Interface substitutions in a nanobody against a putative nucleotidyltransferase

The starting design is a nanobody (VHH) modelled against a putative nucleotidyltransferase, with its framework face and CDR loops wrapped around the start of a target helix.

Target sequence: MQEKNRIYRARKALDNIVNRLEQDYDPEQIILFGSYAYGNPTEESDLDLLIVKDTAEPVLARWTRVRKLVSDLRKGIAFSPVIITPSELKNRLEKRDPFFEEIIRRGKKLYVRQGIKPA

Starting binder sequence: QVQLQESGGGLVQPGGSLRLSCAASGFTVNEYPMYWVRQAPEKGLEWVSTIEAGGGTTYYKDSVKGRFTVSRDNAKNTLYLQMNSLKPEDAAQYYCARLSEYSPGYKVRIYRGQGTQVTVSS

Computed backbone of the complex, before any changes:
Amino acid sequence: MQEKNRIYRARKALDNIVNRLEQDYDPEQIILFGSYAYGNPTEESDLDLLIVKDTAEPVLARWTRVRKLVSDLRKGIAFSPVIITPSELKNRLEKRDPFFEEIIRRGKKLYVRQGIKPA
Amino acid sequence: QVQLQESGGGLVQPGGSLRLSCAASGFTVNEYPMYWVRQAPEKGLEWVSTIEAGGGTTYYKDSVKGRFTVSRDNAKNTLYLQMNSLKPEDAAQYYCARLSEYSPGYKVRIYRGQGTQVTVSS
């Protein structure tokens, strides 16, 4: 019962975060990984998101921007985004990076941009 | 072990200048992208500037471009932030930072010091 209540709170926060990022960040993909995707989350577990976004910003700039965009939505749930460009992700997978291989293999796609963006 | 210590903050008038320093130990500052971030009261961390490893390509938040310059002195293993034309909105605790490397199951960590306070009087 306590686990189901935590999952409901985390799932609601996650839904709100995904919607906000879709609207205000416009990523190409959002993938849930870690314990909330394929493990047993605890009170100390993060919401782990891989966010694929084509951006020229340095890594910490992406991280602070994303966390600020959703800061009001996480409601006490720890949030650990990884924001990577399509070309950086391609490079990691070509190098057989185990972290990104596991996410692509086991992760849950929560959002994938459809079609061609208007000019 | 990774340690960072910021210094050079203080009280300045609008339009004034300060030079912040960041002494690094436990790693070679030229081998990692290095960041300046800041935090005003009741606000989250805000990215200010980046200097890339090696060649030293620099990036700036739009609101500080042309006023702030990040640099490093590899012989002293030290990062700098030259801040000119300071505005009241620049008042914050400033930190230099390094990120950890990615690895399987590893969360991104921000290594930073205690920070140094910049106060801009109106």

Numbering is sequential along each chain, with no antibody scheme. Binder Tyr35, Val37, Leu99 and Ile110 surround target Leu60, while binder Trp47, Thr50 and Tyr59 rest against target Pro58. In CDR3, binder Tyr102 meets target Val82, binder Pro104 meets target Pro98, and binder Lys107 forms a salt bridge with target Asp46. All structures and outcomes here come from comparing computed predictions, and none is measured.

With tyrosine 102 to arginine in the binder, predicted affinity roughly holds. The ring's contact with target Val82 goes and the arginine finds no lasting partner, suggesting that this contact contributes little in the starting pose. The starting design remains the current lead.

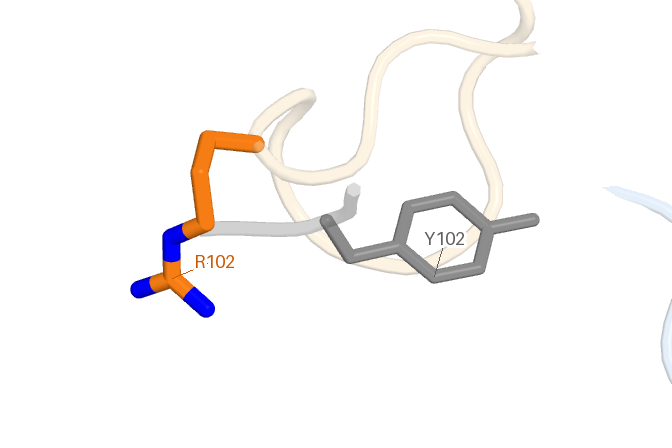
Tyrosine 102 to arginine, with the old side chain (gray) overlaid on the new (orange) and no target residue (blue elsewhere) near enough to draw. Each close-up shows one of several predicted models, with close polar atoms joined by dashes; a bond that most other predictions lack is treated as absent in the text.

Combining tyrosine 35 to methionine, tyrosine 59 to glycine and proline 104 to threonine is predicted to make the nanobody bind far worse. The original residues, one from each CDR, touch target Leu60, Pro58 and Pro98 respectively. The variant cannot be placed reliably, so its contacts cannot apportion the loss.

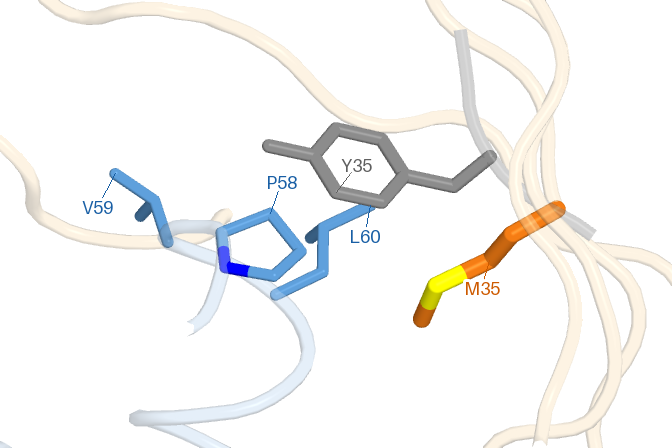
Tyrosine 35 to methionine beside target Pro58, Val59 and Leu60.

Under tyrosine 35 to methionine, serine 103 to threonine and proline 104 to alanine, computed affinity moves sharply downward. Binder Ser103 only grazes target Phe99 beforehand, and the new pose is uncertain. This variant and the previous one both remove the aromatic ring at 35 and the loop-stiffening proline at 104, and either loss could matter.

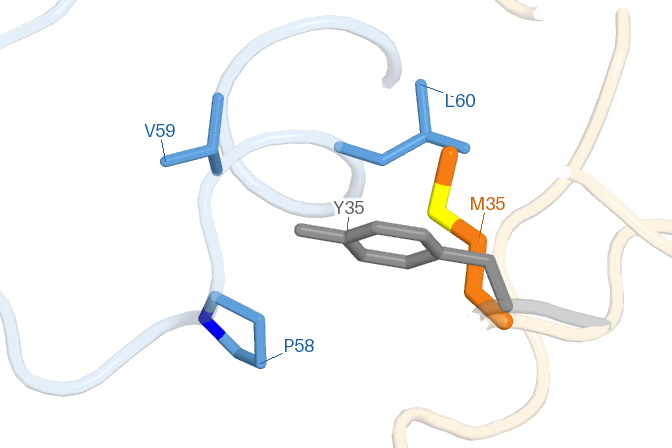
Tyrosine 35 to methionine, overlaid on the earlier pose near target Pro58, Val59 and Leu60.

When tyrosine 59 to glycine goes in alone, predicted affinity rises. This CDR2 position gives up target Pro58, and binder Leu99 loses target Leu60, but binder Tyr102 gains target Arg92 and Phe99. The benefit may therefore be indirect, coming from better seating of CDR3. This variant becomes the current lead.

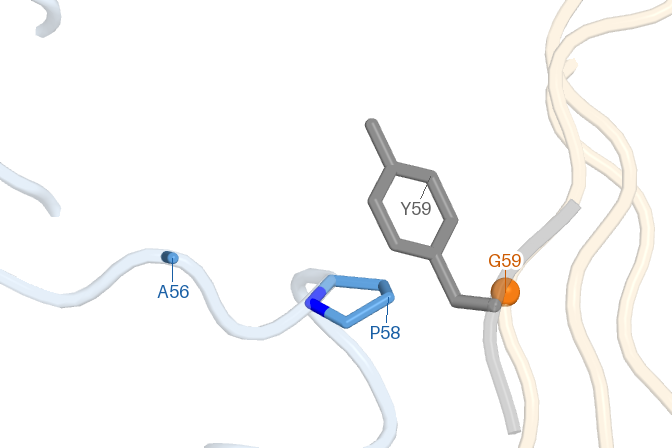
Tyrosine 59 to glycine beside target Ala56 and Pro58.

Tyrosine 102 to glutamate makes the current lead bind worse in the model. The ring now lies against target Val82, Arg92, Phe99 and Phe100, and glutamate holds none of them, plausibly because a carboxylate suits this largely nonpolar patch poorly. The pose shifts, and binder Pro104 leaves target Pro98.

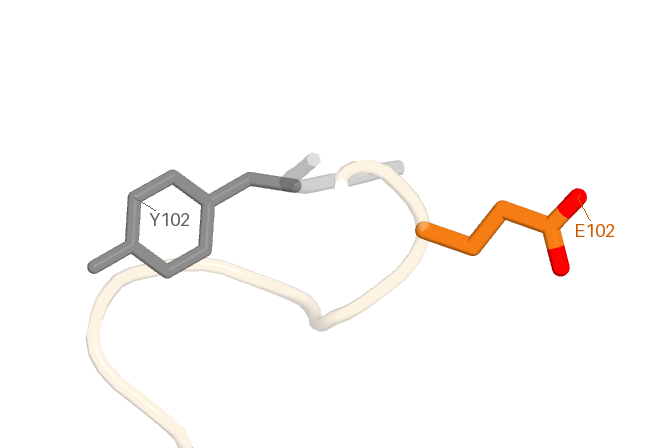
Tyrosine 102 to glutamate, with the old binder overlaid on the new pose and no target residue near enough to draw.

Under glycine 59 to tyrosine and lysine 107 to arginine, predicted affinity hardly moves. The restored tyrosine returns to target Pro58, and the arginine keeps the positive charge that pairs with target Asp46. Opposing effects could be cancelling, and neither substitution is carried forward from this variant.

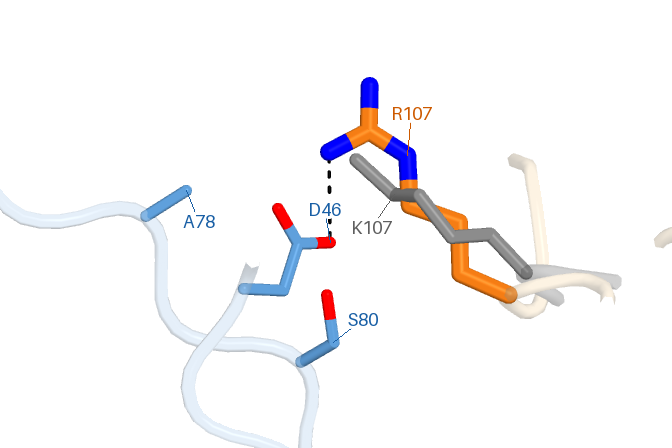
Lysine 107 to arginine beside target Asp46, Ala78 and Ser80.

With threonine 50 to aspartate and proline 104 to leucine, expected affinity falls. The aspartate still touches target Pro58, placing a charge against a nonpolar ring. The leucine gives up the proline's contacts with target Pro98 and Phe99 and only brushes Arg92. In the shifted pose, binder Tyr102 also loses target Val82, Arg92 and Phe99. Either substitution could be responsible.

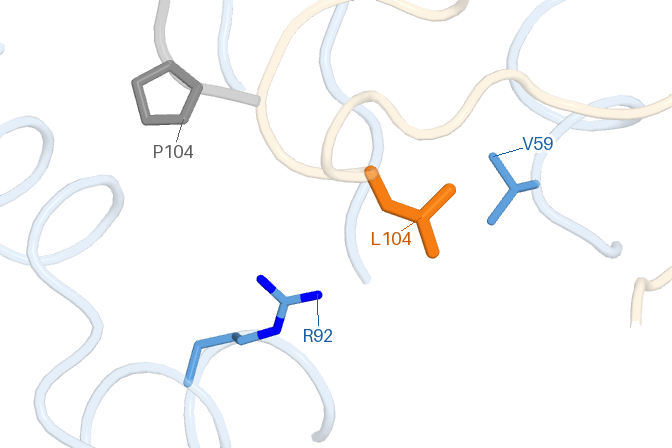
Proline 104 to leucine near target Val59 and Arg92, with the old binder overlaid on the new pose.

Threonine 50 to methionine alone is predicted to make binding far worse. Both side chains reach target Pro58, but binder Tyr102 loses target Arg92 and Phe100, and binder Pro104 loses target Pro98. New contacts, including binder Tyr106 with target Phe99, do not compensate. A longer side chain in CDR2 may disturb how the distant CDR3 sits.

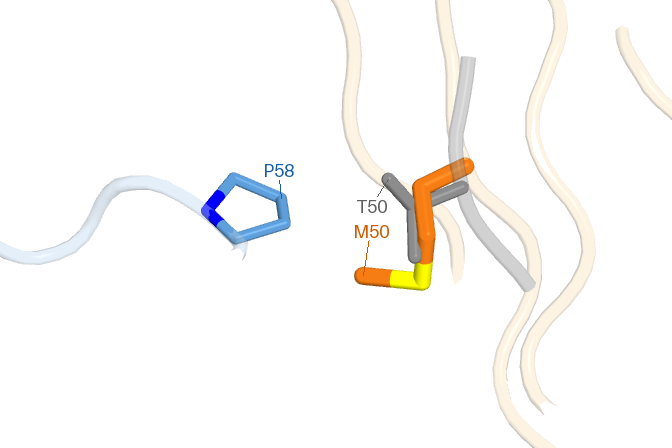
Threonine 50 to methionine beside target Pro58.

Under tyrosine 102 to arginine and isoleucine 110 to threonine, modelled affinity drops steeply. No dependable pose emerges. Threonine would put a smaller, polar group where isoleucine covers target Leu60 and Trp63. The arginine cannot be assumed harmless, since the tyrosine it replaces is more engaged here than in the starting design.

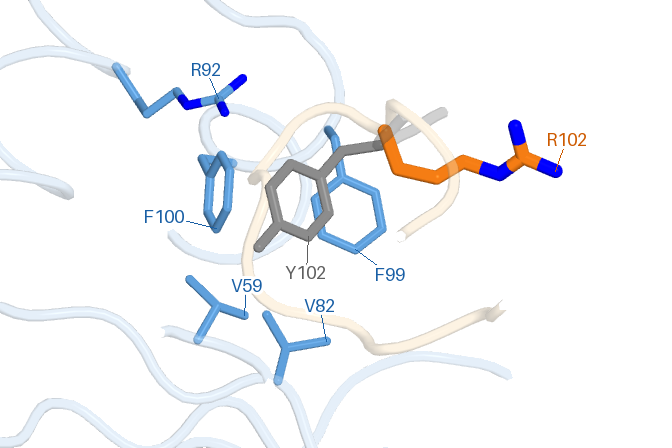
Tyrosine 102 to arginine, overlaid on the earlier pose among target Val59, Val82, Arg92, Phe99 and Phe100.

When tyrosine 35 to tryptophan and proline 104 to arginine go in together, predicted affinity falls a long way. The variant has no trustworthy placement. Tryptophan might crowd target Leu60, and arginine might fit poorly where the proline meets target Pro98 and Phe99, but the effects cannot be separated.

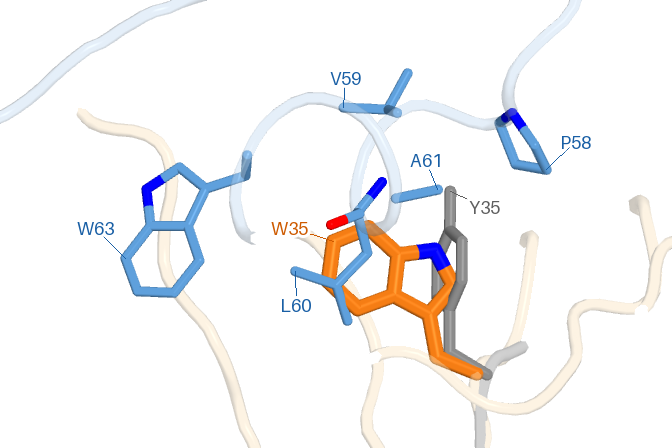
Tyrosine 35 to tryptophan, overlaid on the earlier pose near target Pro58, Leu60 and Trp63.

Leucine 99 to phenylalanine, at the base of CDR3, makes computed binding far worse. Leucine touches target Val59, whereas the ring also reaches Leu60 and Trp63, and binder Val108 gains target Val82. These contacts do not explain the loss, although the ring's shape could be a poor fit.

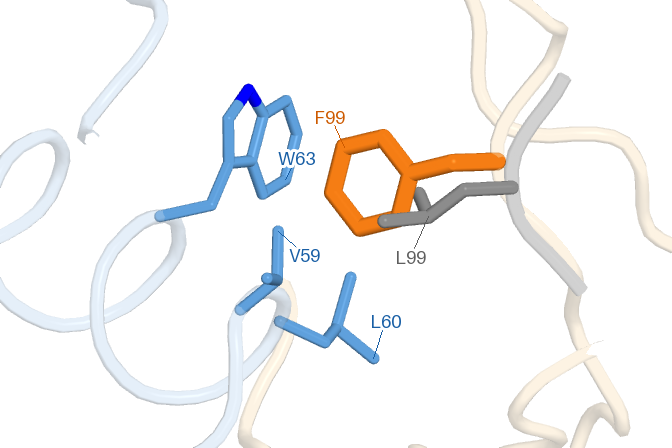
Leucine 99 to phenylalanine beside target Val59, Leu60 and Trp63.

Under serine 103 to histidine, proline 104 to glycine and lysine 107 to arginine, predicted affinity moves upward. The histidine settles against target Phe99, while the glycine releases target Pro98 and Phe99. The arginine lies along target Phe33 and Phe99, and its salt bridge is with target Asp48 instead of Asp46. As the pose shifts, binder Tyr35 gains hydrogen bonds to the backbone of target Val59 and Leu60, and binder Tyr102 disengages. Glycine's flexibility may let the loop rearrange, but the credit belongs to the set, which gives the new current lead.

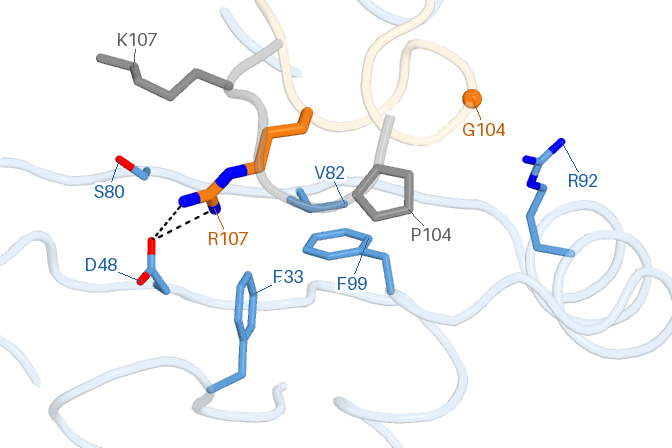
Lysine 107 to arginine and proline 104 to glycine near target Phe33, Asp48, Arg92 and Phe99, with the old binder overlaid on the new pose.

With threonine 50 to arginine and isoleucine 110 to threonine, expected affinity falls sharply. The pose is too uncertain to read. Both substitutions plausibly mismatch nonpolar surfaces, bringing a long charged chain to target Pro58 and a hydroxyl to target Leu60 and Trp63.

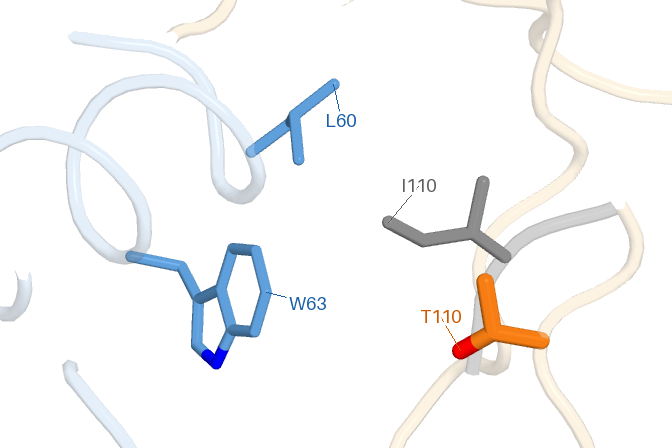
Isoleucine 110 to threonine beside target Leu60 and Trp63.

Threonine 50 to isoleucine with histidine 103 to valine is predicted to make the nanobody bind far worse. The isoleucine keeps target Pro58, and the valine keeps target Phe99 while adding Phe100. Binder Ile110 loses target Trp63, which may contribute, but the contacts otherwise say little about so large a drop.

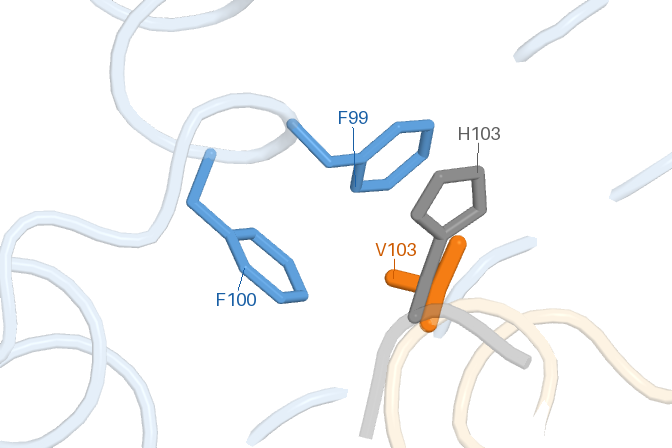
Histidine 103 to valine beside target Phe99 and Phe100.

Under leucine 99 to tyrosine, histidine 103 to glycine and arginine 107 to phenylalanine, computed affinity moves far downward. The model finds no convincing pose. The variant adds bulk beside target Val59 and Leu60, removes a ring from target Phe99 and takes away the charge paired with target Asp48, any of which could hurt.

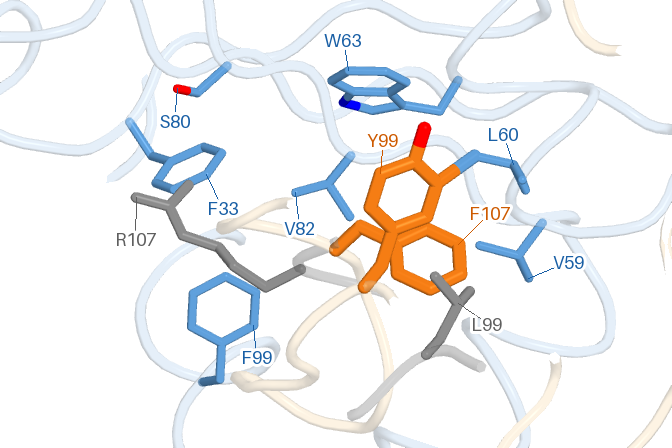
Arginine 107 to phenylalanine and leucine 99 to tyrosine among target Phe33, Val59, Leu60, Trp63 and Phe99.

When leucine 99 to aspartate goes in alone, predicted affinity falls steeply. Leucine's contacts with target Val59 and Leu60 disappear, as do the hydrogen bonds from binder Tyr35 to their backbone. A short, charged side chain probably cannot fill this hydrophobic site. Since phenylalanine also fares badly, shape seems to matter as well as polarity.

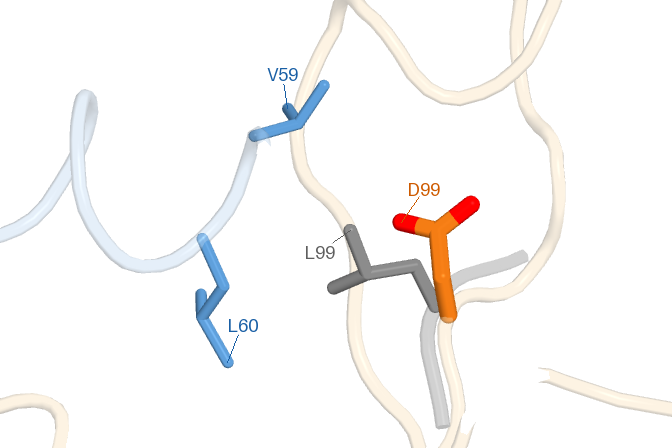
Leucine 99 to aspartate beside target Val59 and Leu60.

Glycine 59 to tyrosine with tyrosine 102 to alanine makes the nanobody bind better in the model. Binder Tyr59 regains target Pro58, while position 102 has no stable contact before or after. Binder Trp47 gains a backbone hydrogen bond with target Thr64, and binder His103 gains a hydrogen bond with target Asp97. The binder's Tyr35 hydrogen bonds and Arg107 salt bridge are lost. The earlier advantage of glycine 59 may have depended on an engaged Tyr102, though neither substitution is isolated here. Both are carried forward.

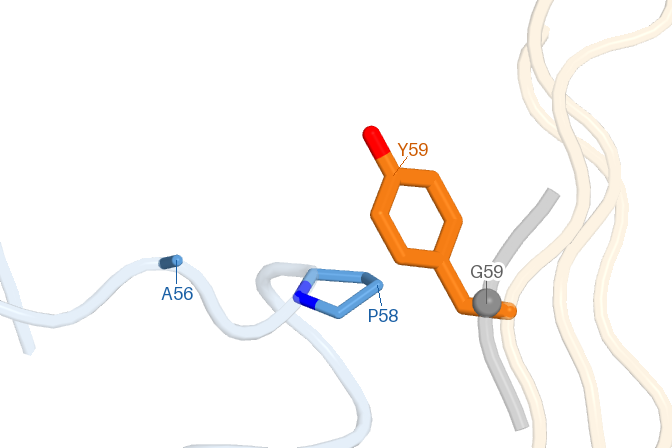
Glycine 59 to tyrosine beside target Ala56 and Pro58.

This last variant is the best overall and is predicted to bind far better than the starting design, from which it differs by Ala102, His103, Gly104 and Arg107. Its interface is modelled with confidence.

Final binder sequence: QVQLQESGGGLVQPGGSLRLSCAASGFTVNEYPMYWVRQAPEKGLEWVSTIEAGGGTTYYKDSVKGRFTVSRDNAKNTLYLQMNSLKPEDAAQYYCARLSEAHGGYRVRIYRGQGTQVTVSS

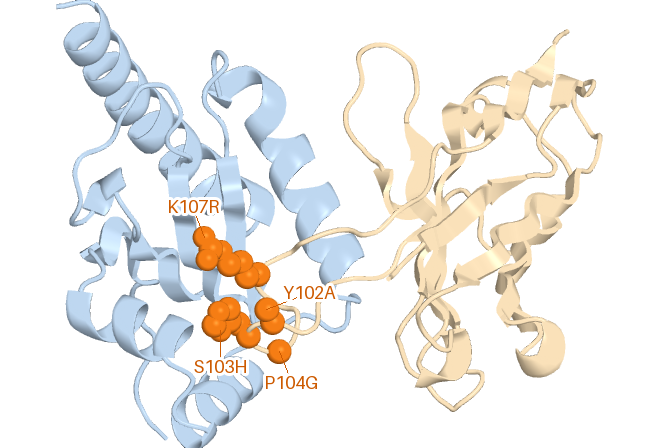
The final complex, with the target pale blue, the binder pale orange and the side chains that differ from the start as orange spheres.

The predictions favor a closely fitted, mostly nonpolar surface around target Pro58, Val59, Leu60 and Trp63. The binder supplies it with aromatic Tyr35, Trp47 and Tyr59, small Thr50, and aliphatic Val37, Leu99, Val108 and Ile110. Single substitutions support keeping Leu99 and Thr50. The case for Tyr35 and Ile110 rests on combined substitutions, and the preference at 59 appears to depend on CDR3.

On the neighboring aromatic patch, the predictions favor binder His103, Gly104 and Arg107 as a set: a polar ring meeting target Asp97 and Phe99, a flexible link, and a long side chain lying on target Phe99. Binder Tyr106 covers target Val59, Ile84, Glu88, Arg92 and Phe100, and in this arrangement position 102 can be small. The predictions argue against aromatic or charged residues at binder position 99, larger or charged ones at 50 and, less certainly, a polar one at 110. Extra contacts alone do not ensure better predicted binding.